Scientist: The target is the N-terminal domain-containing protein from Sulfurimonas sp., and its sequence is: MQTQNNNTTEQRHYRKTVIELYTEAVDKVTSSRLSAQQVSASGNNFTGLNNNILANAQKELGYKSNVWFTEKQMQEQNLVQIDEDNYGVILFSTYLKDIEGTNRKEKALRFYKVFNKDALETIPL
The starting nanobody, numbered sequentially along the chain, is: QVQLVESGGGLVQAGGSLRLSCAASGSISDDASVGWYRQAPGKQRELVAAIFGPDGIYYADSVKGRFTLSRDNAKNTVYLQMNSLKPEDTAVYYCNVPDEGFYWGQGTQVTVSS

Predicted starting complex, target first:
């Protein structure tokens, strides 16, 4: 999975750290307890927190599809958001991050966006 | 359904130590995310320490170097070793396993006196 690890435009809309976003997501899915299975555009099941973030978003936003696309997958299939102001749903993953002042690495949290199939349309040709 | 029970809280003097436990009643995946949160009176709940997936570890800046998170998957238990405690660490501490059905325990009170 690929992320936009230095995209400051995304953070402009949120003005929050990845940990703040993670904590908010945990609180929200804990309150709703929704867990309906969600699927990536590549056909893989989402699991754990990410699945339940999407189950909650599906219900809240009224989507009928349980299929979600990353920005990369949208580009590969010539898809764009129907609504330009749809900033997607934030999911979480880990990556290896250099420990400052050493040559060692640690796992760190990052976020990335996915978009529901119902929120997407094919780019006109 | 998984139930979580926090234990190990109590009253301790500043500079002291406590070890919190979070025991789960059901199976938890070895790569599940697990977190310790705390909530002081009148404040929002904050993430203190977490394991993200199988081996990503996070500590809030306010506790880094003093708190150590560990997991015993065979016992379905997560521990938070809290050393060099400060009055600012006073809060109810909660564990959470969001990947496994979004469970919170009832919390365990930690009170650090001057």
């Amino acid at each position: 999975m690929q992320t936009q690890n230095n995209n400051t435009t995304e953070q402009r809309h949120y003005r929050k750290t990845v940990i703040e976003l993670y904590t908010e997501a945990v609180d929200k899915v804990t309150s709703s307890r929704l867990s309906a299975q969600q699927v990536s555009a590549s056909g893989n099941n989402f699991t754990g927190l990410n699945n339940n973030i999407l189950a909650n978003a599906q219900k809240e936003l009224g989507y009928k599809s349980n299929v979600w696309f990353t920005e990369k997958q949208m580009q590969e299939q010539n898809l764009v958001q129907i609504d330009e102001d749809n900033y997607g749903v934030i999911l979480f993953s880990t990556y290896l991050k250099d420990i400052e002042g050493t040559n060692r690495k640690e796992k760190a949290l990052r976020f990335y966006k996915v978009f529901n199939k119902d929120a997407l349309e094919t780019i006109p040709l | 359904q998984v139930q979580l029970v926090e234990s190990g809280g109590g009253l301790v003097q500043a500079g002291g130590s406590l070890r919190l436990s979070c025991a789960a009643s059901g199976s938890i995946s070895d790569d599940a995310s697990v977190g310790w949160y705390r909530q002081a009176p009148g404040k929002q709940r904050e993430l203190v320490a977490a394991i993200f997936g199988p081996d990503g570890i996070y500590y809030a800046d306010s506790v880094k170097g003093r708190f150590t998170l560990s997991r015993d998957n065979a016992k379905n238990t997560v521990y938070l070793q809290m050393n060099s405690l400060k009055p600012e660490d006073t809060a109810v501490y909660y564990c959470n396993v969001p990947d496994e059905g979004f469970y919170w325990g009832q919390g365990t009170q930690v009170t650090v006196s001057s």
Every structure and effect discussed here is computed by a structure prediction model, not measured, and real binding may differ. The first step is F52Y/F102W, one mutation in CDR2 and one in CDR3, each trading one aromatic for another. What happens?

Colleague: The pair is predicted to diminish binding, so the starting design stays the best design so far. The model settles on no reliable pose before or after, which leaves no contacts to explain the drop and no way to divide the blame between the two mutations.

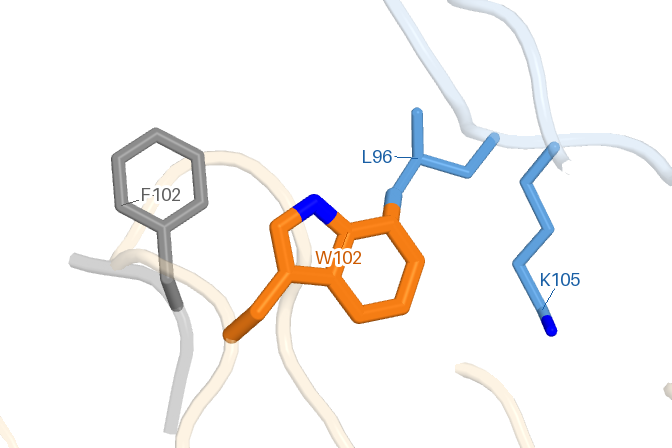
Close-up of F102W, with the old side chain gray, the new one orange and the target's Leu96 and Lys105 blue. The close-ups each come from a single predicted structure, whose polar contacts are dashed; only those that persist from model to model count as bonds in the text.

Scientist: Next is Y58F in CDR2, which removes a hydroxyl and keeps the ring. How does it fare?

Colleague: It is predicted to be advantageous and becomes the best design so far. Tyr58 has no dependable contact beforehand, whereas Phe58 rests against the target's Ala108 and Leu109. A plain hydrocarbon ring probably suits that greasy pair in this pose.

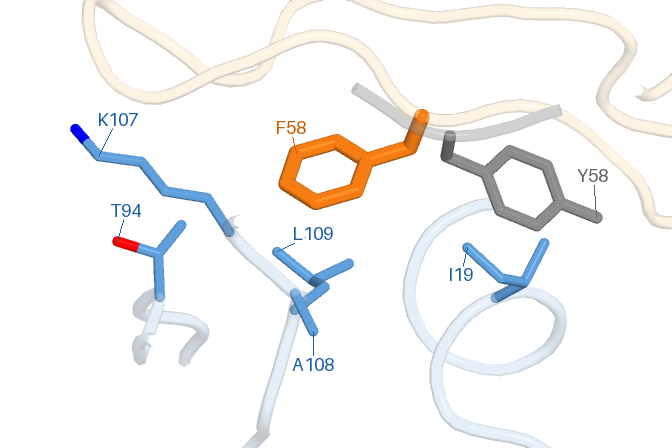
Close-up of Y58F with the target's Ile19, Thr94, Lys107, Ala108 and Leu109.

Scientist: From there, F58Q/Y103W puts a polar amide in CDR2 and a larger aromatic in CDR3. What is the effect?

Colleague: The combination is predicted to be severely damaging, and it is dropped. Phe58 loses its place against Ala108 and Leu109, and Tyr103 loses both its packing and its hydrogen bond with the target's Arg33. No reliable pose remains. Glutamine is a poor substitute for a ring on an apolar patch, which may contribute, but the two mutations can't be separated.

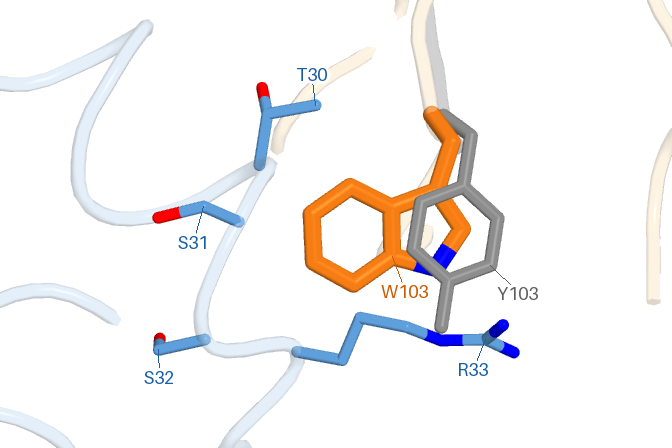
Close-up of Y103W with the target's Thr30, Ser31, Ser32 and Arg33.

Scientist: The next step is P98D, placing an acid near the start of CDR3. Better or worse?

Colleague: P98D is predicted to boost binding, and it is carried forward. Pro98 sits against the target's Val26 and Leu49. Asp98 keeps the Leu49 contact and adds hydrogen bonds to Tyr22 and to the backbone of Leu49. The likely benefit is that a short, charged side chain can form polar links that proline's cannot.

The whole pose shifts too. Phe52 now meets Ile19, Pro54 meets Lys107, and Asp99 pairs backbone to backbone with Gly48. In exchange, the binder's Tyr37, Arg45 and Leu47 give up contacts with Thr23, Asp27 and Ile19, including a salt bridge from Arg45 to Asp27.

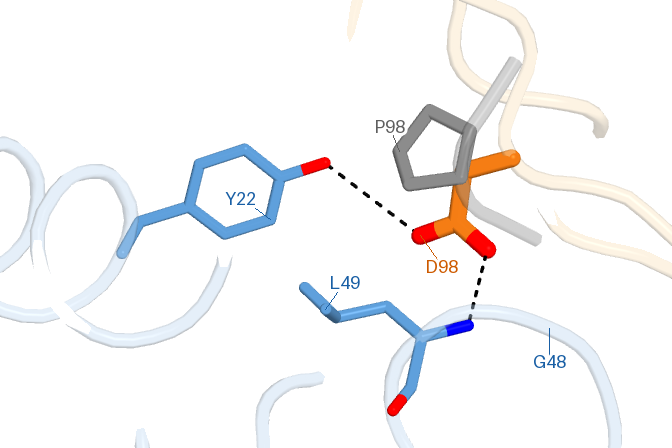
Close-up of P98D with the target's Tyr22, Gly48 and Leu49.

Scientist: Now D99R/F102L, both in CDR3: an acid becomes a base, and an aromatic becomes a smaller aliphatic. What does the model say?

Colleague: Binding is predicted to diminish sharply, so the P98D design remains the best design so far. Before the change, Phe102 fills a site made by the target's Val26, Val29, Gly48 and Leu49, while Asp99 holds its backbone bond to Gly48. Afterwards the pose is no longer reliable. Leucine offers less surface than phenylalanine, a possible factor, though D99R may be equally responsible.

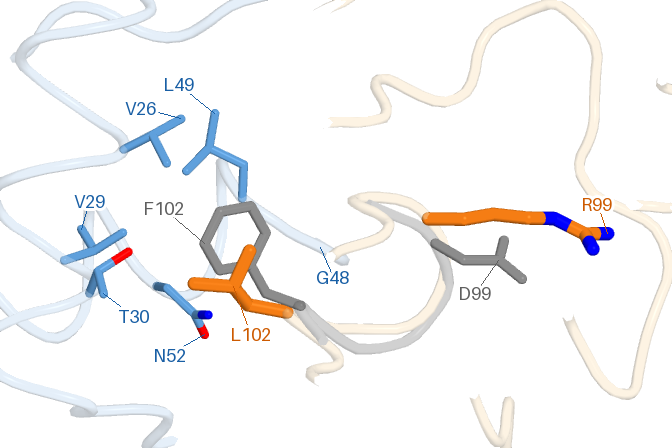
Close-up of D99R/F102L with the target's Val26, Val29, Thr30, Gly48, Leu49 and Asn52.

Scientist: The following step is G56L/E100K, adding a side chain in CDR2 and reversing a charge in CDR3. And the outcome?

Colleague: The pair is predicted to be strongly advantageous and becomes the best design so far. Gly56 only grazes the target's Lys107, but Leu56 lies across Lys107, Ala108 and Leu109. Residue 100 bonds to Gly48 through its backbone both before and after. The new hydrophobic contact is a plausible source of the gain, although neither mutation is tested alone.

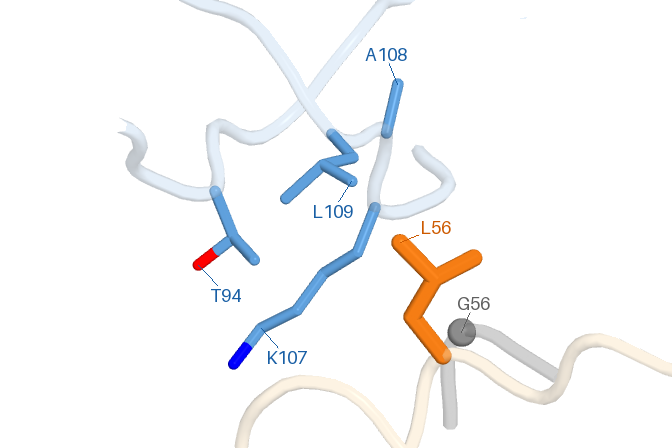
Close-up of G56L with the target's Thr94, Lys107, Ala108 and Leu109.

Scientist: S33N is next, a slightly larger polar residue in CDR1. Does it matter?

Colleague: It is predicted to be tolerated, with binding about level, and it is not carried forward. Ser33 has no lasting contact with the target, and Asn33 gains just a marginal one with Tyr22. So slight a touch would be expected to change little.

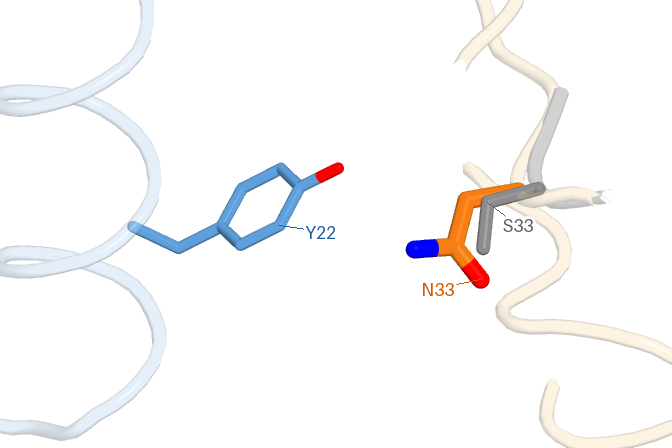
Close-up of S33N with the target's Tyr22.

Scientist: What about L56F/D99S, an aromatic in CDR2 and a neutral residue in CDR3?

Colleague: Together they are predicted to diminish binding, and the best design so far is unchanged. The listed contacts don't show why: Phe56 covers the same Lys107, Ala108 and Leu109 as Leu56, and Ser99 retains the backbone bond to Gly48. The cause stays open.

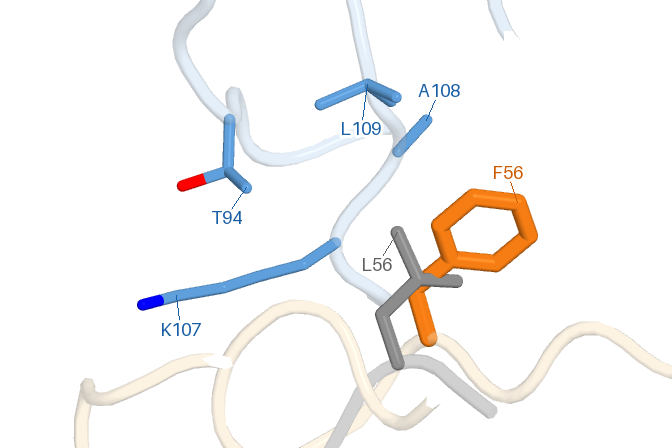
Close-up of L56F with the target's Thr94, Lys107, Ala108 and Leu109.

Scientist: Next, S33N returns alongside F58Y, which restores the hydroxyl in CDR2. Any difference?

Colleague: Practically none; the pair is predicted to be tolerated but isn't kept. Asn33 again makes only slight contact with Tyr22. In the current pose residue 58 faces the target's Ile19, and both Phe58 and Tyr58 pack there. The shared ring probably matters more here than the hydroxyl.

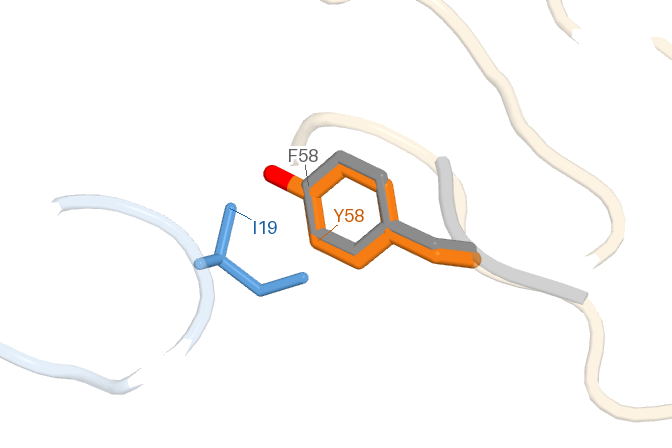
Close-up of F58Y with the target's Ile19.

Scientist: F102P comes next, with proline replacing the CDR3 aromatic. What follows?

Colleague: This single mutation is predicted to be highly damaging, and it is rejected. Phe102 had been packed among Val26, Val29, Gly48 and Leu49, and with Pro102 the model finds no reliable pose. Proline is smaller and has no aromatic ring, so it probably cannot cover the same hydrophobic surface.

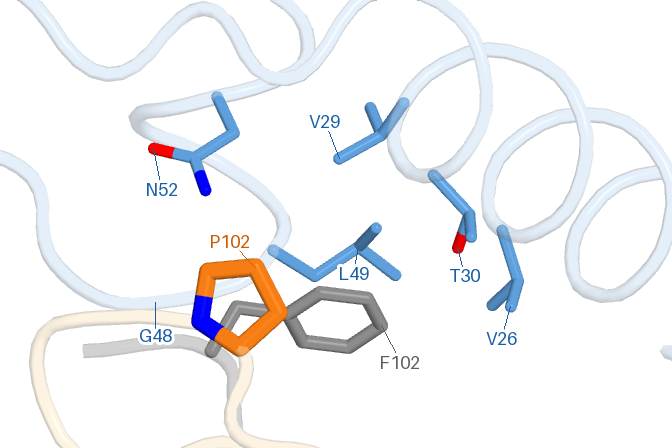
Close-up of F102P with the target's Val26, Val29, Thr30, Gly48, Leu49 and Asn52.

Scientist: D55N/F58S changes two CDR2 residues, removing a charge and a ring. How does that turn out?

Colleague: It is predicted to diminish binding greatly, so the best design so far stands. Asp55 has a salt bridge to the target's Lys107. Asn55 instead hydrogen-bonds to the backbone of Lys105 and leans on Glu106. Ser58 keeps only a trace of the contact with Ile19. Losing a charge pair and a hydrophobic ring could both hurt, but their shares are unknown.

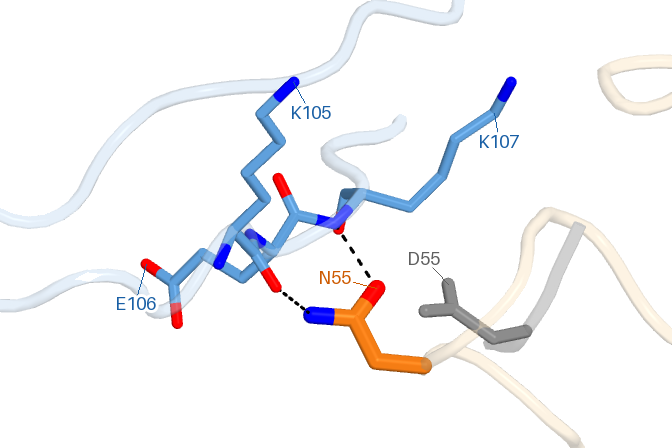
Close-up of D55N with the target's Lys105, Glu106 and Lys107.

Scientist: Then D98R, which swaps the CDR3 acid for a long base. What is predicted?

Colleague: A severe loss: D98R is predicted to be damaging and is discarded. Asp98 packs against Leu49 and hydrogen-bonds to its backbone, and no dependable pose survives with Arg98. The longer, oppositely charged side chain probably doesn't fit the role of the compact acid.

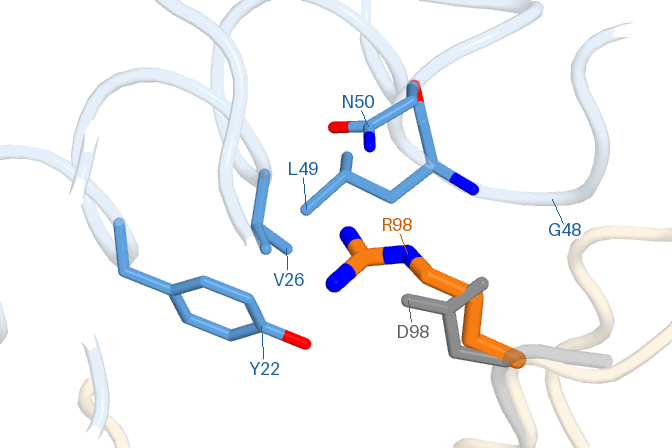
Close-up of D98R with the target's Tyr22, Val26, Gly48, Leu49 and Asn50.

Scientist: F52Y/L56F is next, both in CDR2: one adds a hydroxyl, the other an aromatic ring. Where does that lead?

Colleague: The double change is predicted to diminish binding, and it goes no further. Tyr52 keeps Phe52's contacts with Ile19, Tyr22 and Leu109. Phe56, however, gives up Lys107 and Ala108, keeps Leu109 and picks up Ile19. That altered coverage at position 56 may be part of the cost, but F52Y can't be cleared.

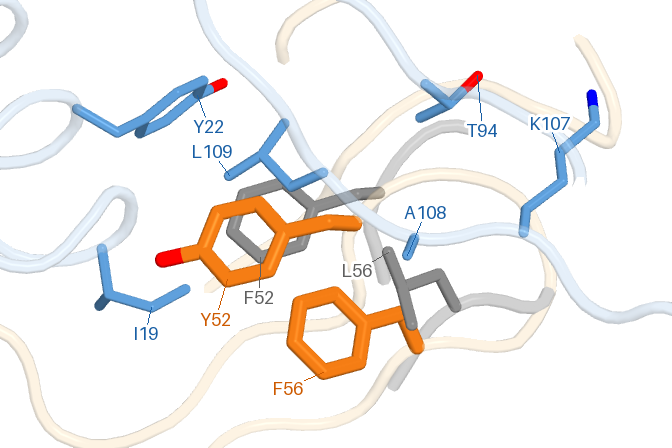
Close-up of F52Y/L56F with the target's Ile19, Tyr22, Thr94, Lys107, Ala108 and Leu109.

Scientist: Now G101K, giving a CDR3 glycine a long, charged side chain. What does it do?

Colleague: G101K is predicted to be damaging, to a moderate degree, and is not retained. Gly101 and Lys101 both make only fleeting contact with the target's Gly48, so the contacts offer no explanation.

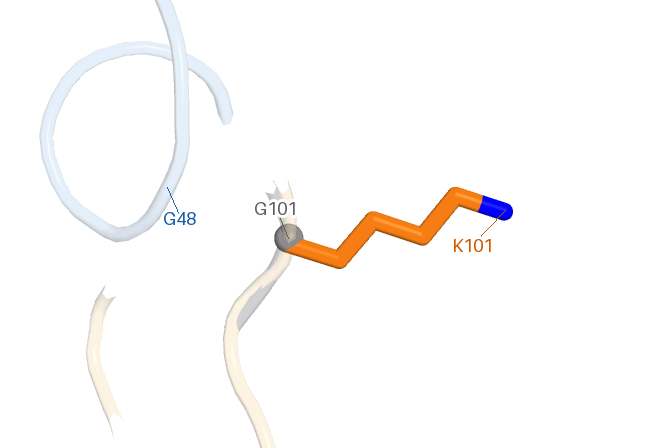
Close-up of G101K with the target's Gly48.

Scientist: The next step is S33N/P54G, combining the CDR1 asparagine with a glycine in CDR2. What now?

Colleague: This pair is predicted to boost binding and becomes the best design so far. Asn33 now forms a hydrogen bond with Tyr22. Gly54 loses the contact Pro54 had with Lys107, while neighbouring Gly53 gains a backbone hydrogen bond to that same lysine. S33N alone left this parent's prediction about level, so the gain seems to need P54G, alone or in partnership. Glycine's greater flexibility may help the loop adapt.

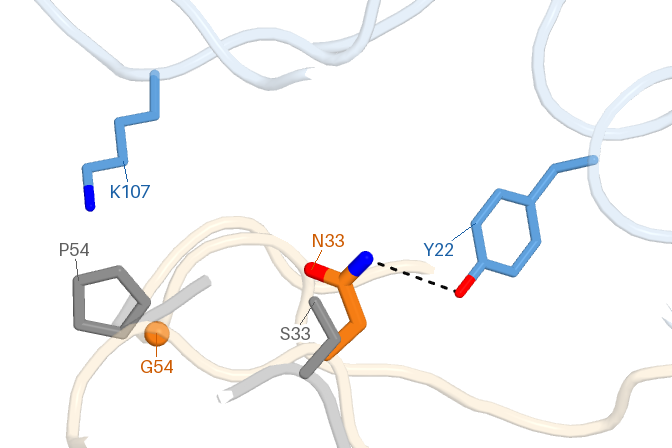
Close-up of S33N/P54G with the target's Tyr22 and Lys107.

Scientist: On this new background, F102P is tried again. Does the result differ?

Colleague: No, it is again predicted to be severely damaging, and the best design so far holds. This time a pose is modelled, but Pro102 reaches only Val29. The links from Tyr37 to Val26, Asp98 to Tyr22 and Asp99 to Gly48 also vanish. Asp55 gains a salt bridge with Lys107, evidently not enough to compensate for losing the aromatic.

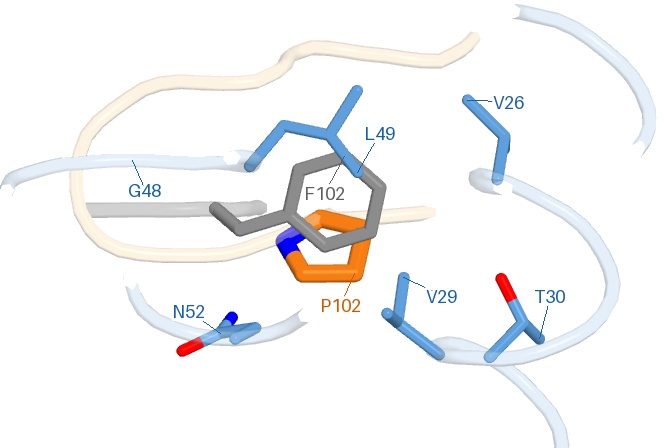
Close-up of F102P with the target's Val26, Val29, Thr30, Gly48, Leu49 and Asn52.

Scientist: I57T/F58Y follows, two neighbouring CDR2 mutations that each add a hydroxyl. What is the verdict?

Colleague: They are predicted to be tolerated, with no real change, and are not adopted. Residue 57 has no steady contact with the target in either form, and Tyr58 packs against Ile19 just as Phe58 does. An unchanged prediction fits those unchanged contacts.

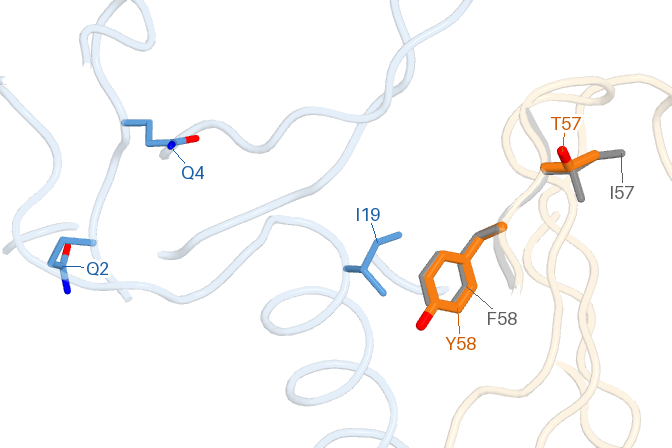
Close-up of I57T/F58Y with the target's Gln2, Gln4 and Ile19.

Scientist: And D98F, an aromatic in place of the CDR3 acid?

Colleague: D98F is predicted to diminish binding heavily, so it is turned down. Phe98 packs against Val26, Val29 and Leu49 but loses the hydrogen bonds to Tyr22 and the Leu49 backbone, which its hydrocarbon side chain cannot make. Lys100 loses its backbone bond to Gly48, and Phe102 trades Val26 for Thr30 and the target's Arg33. Asp55 gains a salt bridge with Lys107, yet the prediction is still far poorer.

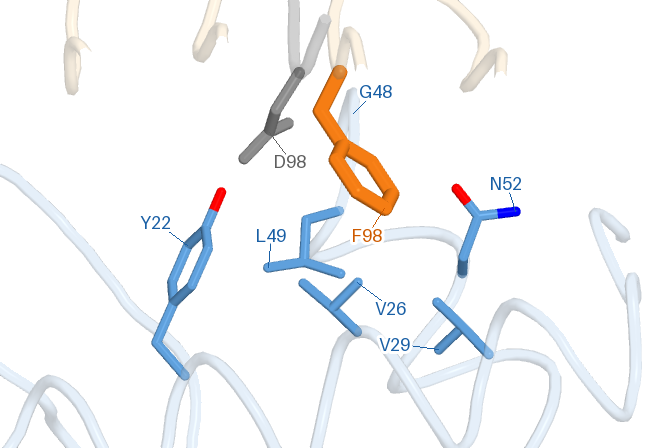
Close-up of D98F with the target's Tyr22, Val26, Val29, Gly48, Leu49 and Asn52.

Scientist: So which design finishes on top?

Colleague: The S33N/P54G design, which also carries Y58F, P98D, G56L and E100K. It is predicted to bind far better than the start, with a confident modelled interface. Its sequence is: QVQLVESGGGLVQAGGSLRLSCAASGSISDDANVGWYRQAPGKQRELVAAIFGGDLIFYADSVKGRFTLSRDNAKNTVYLQMNSLKPEDTAVYYCNVDDKGFYWGQGTQVTVSS

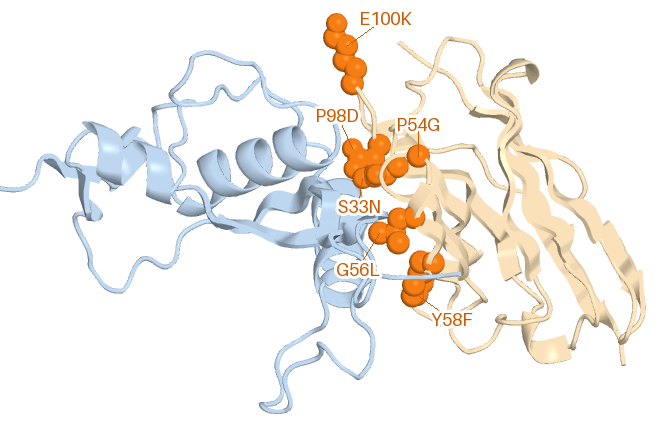
The whole final complex, with the target pale blue, the binder pale orange and the side chains that differ from the start shown as orange spheres.

Scientist: What, then, does this target want from a binder?

Colleague: The predictions favor a hydrophobic core with a few well-placed polar links. At position 102, phenylalanine fills the site formed by Val26, Val29, Gly48 and Leu49; proline fails there twice, and leucine and tryptophan appear only in losing pairs. Position 98 wants a compact acid able to bond with Tyr22 and the Leu49 backbone. Proline is weaker, and arginine and phenylalanine are far worse.

In CDR2, leucine at 56 suits Lys107, Ala108 and Leu109, while phenylalanine there appears only in losing combinations. Position 58 favors an aromatic: Phe and Tyr look interchangeable against Ile19 in the later pose, while Gln and Ser occur only in pairs that fail badly. Phe52 covers Ile19, Tyr22 and Leu109, and its exchange for tyrosine is never tested alone. An acid at 55 can engage Lys107, though its separate value is unproven.

Asn33 with Gly54 is favored as a pair. Residues 99 and 100 meet Gly48 through their backbones, so keeping the loop's shape probably matters there. The things to avoid are losing the aromatic at 102, replacing the acid at 98, and putting lysine at 101.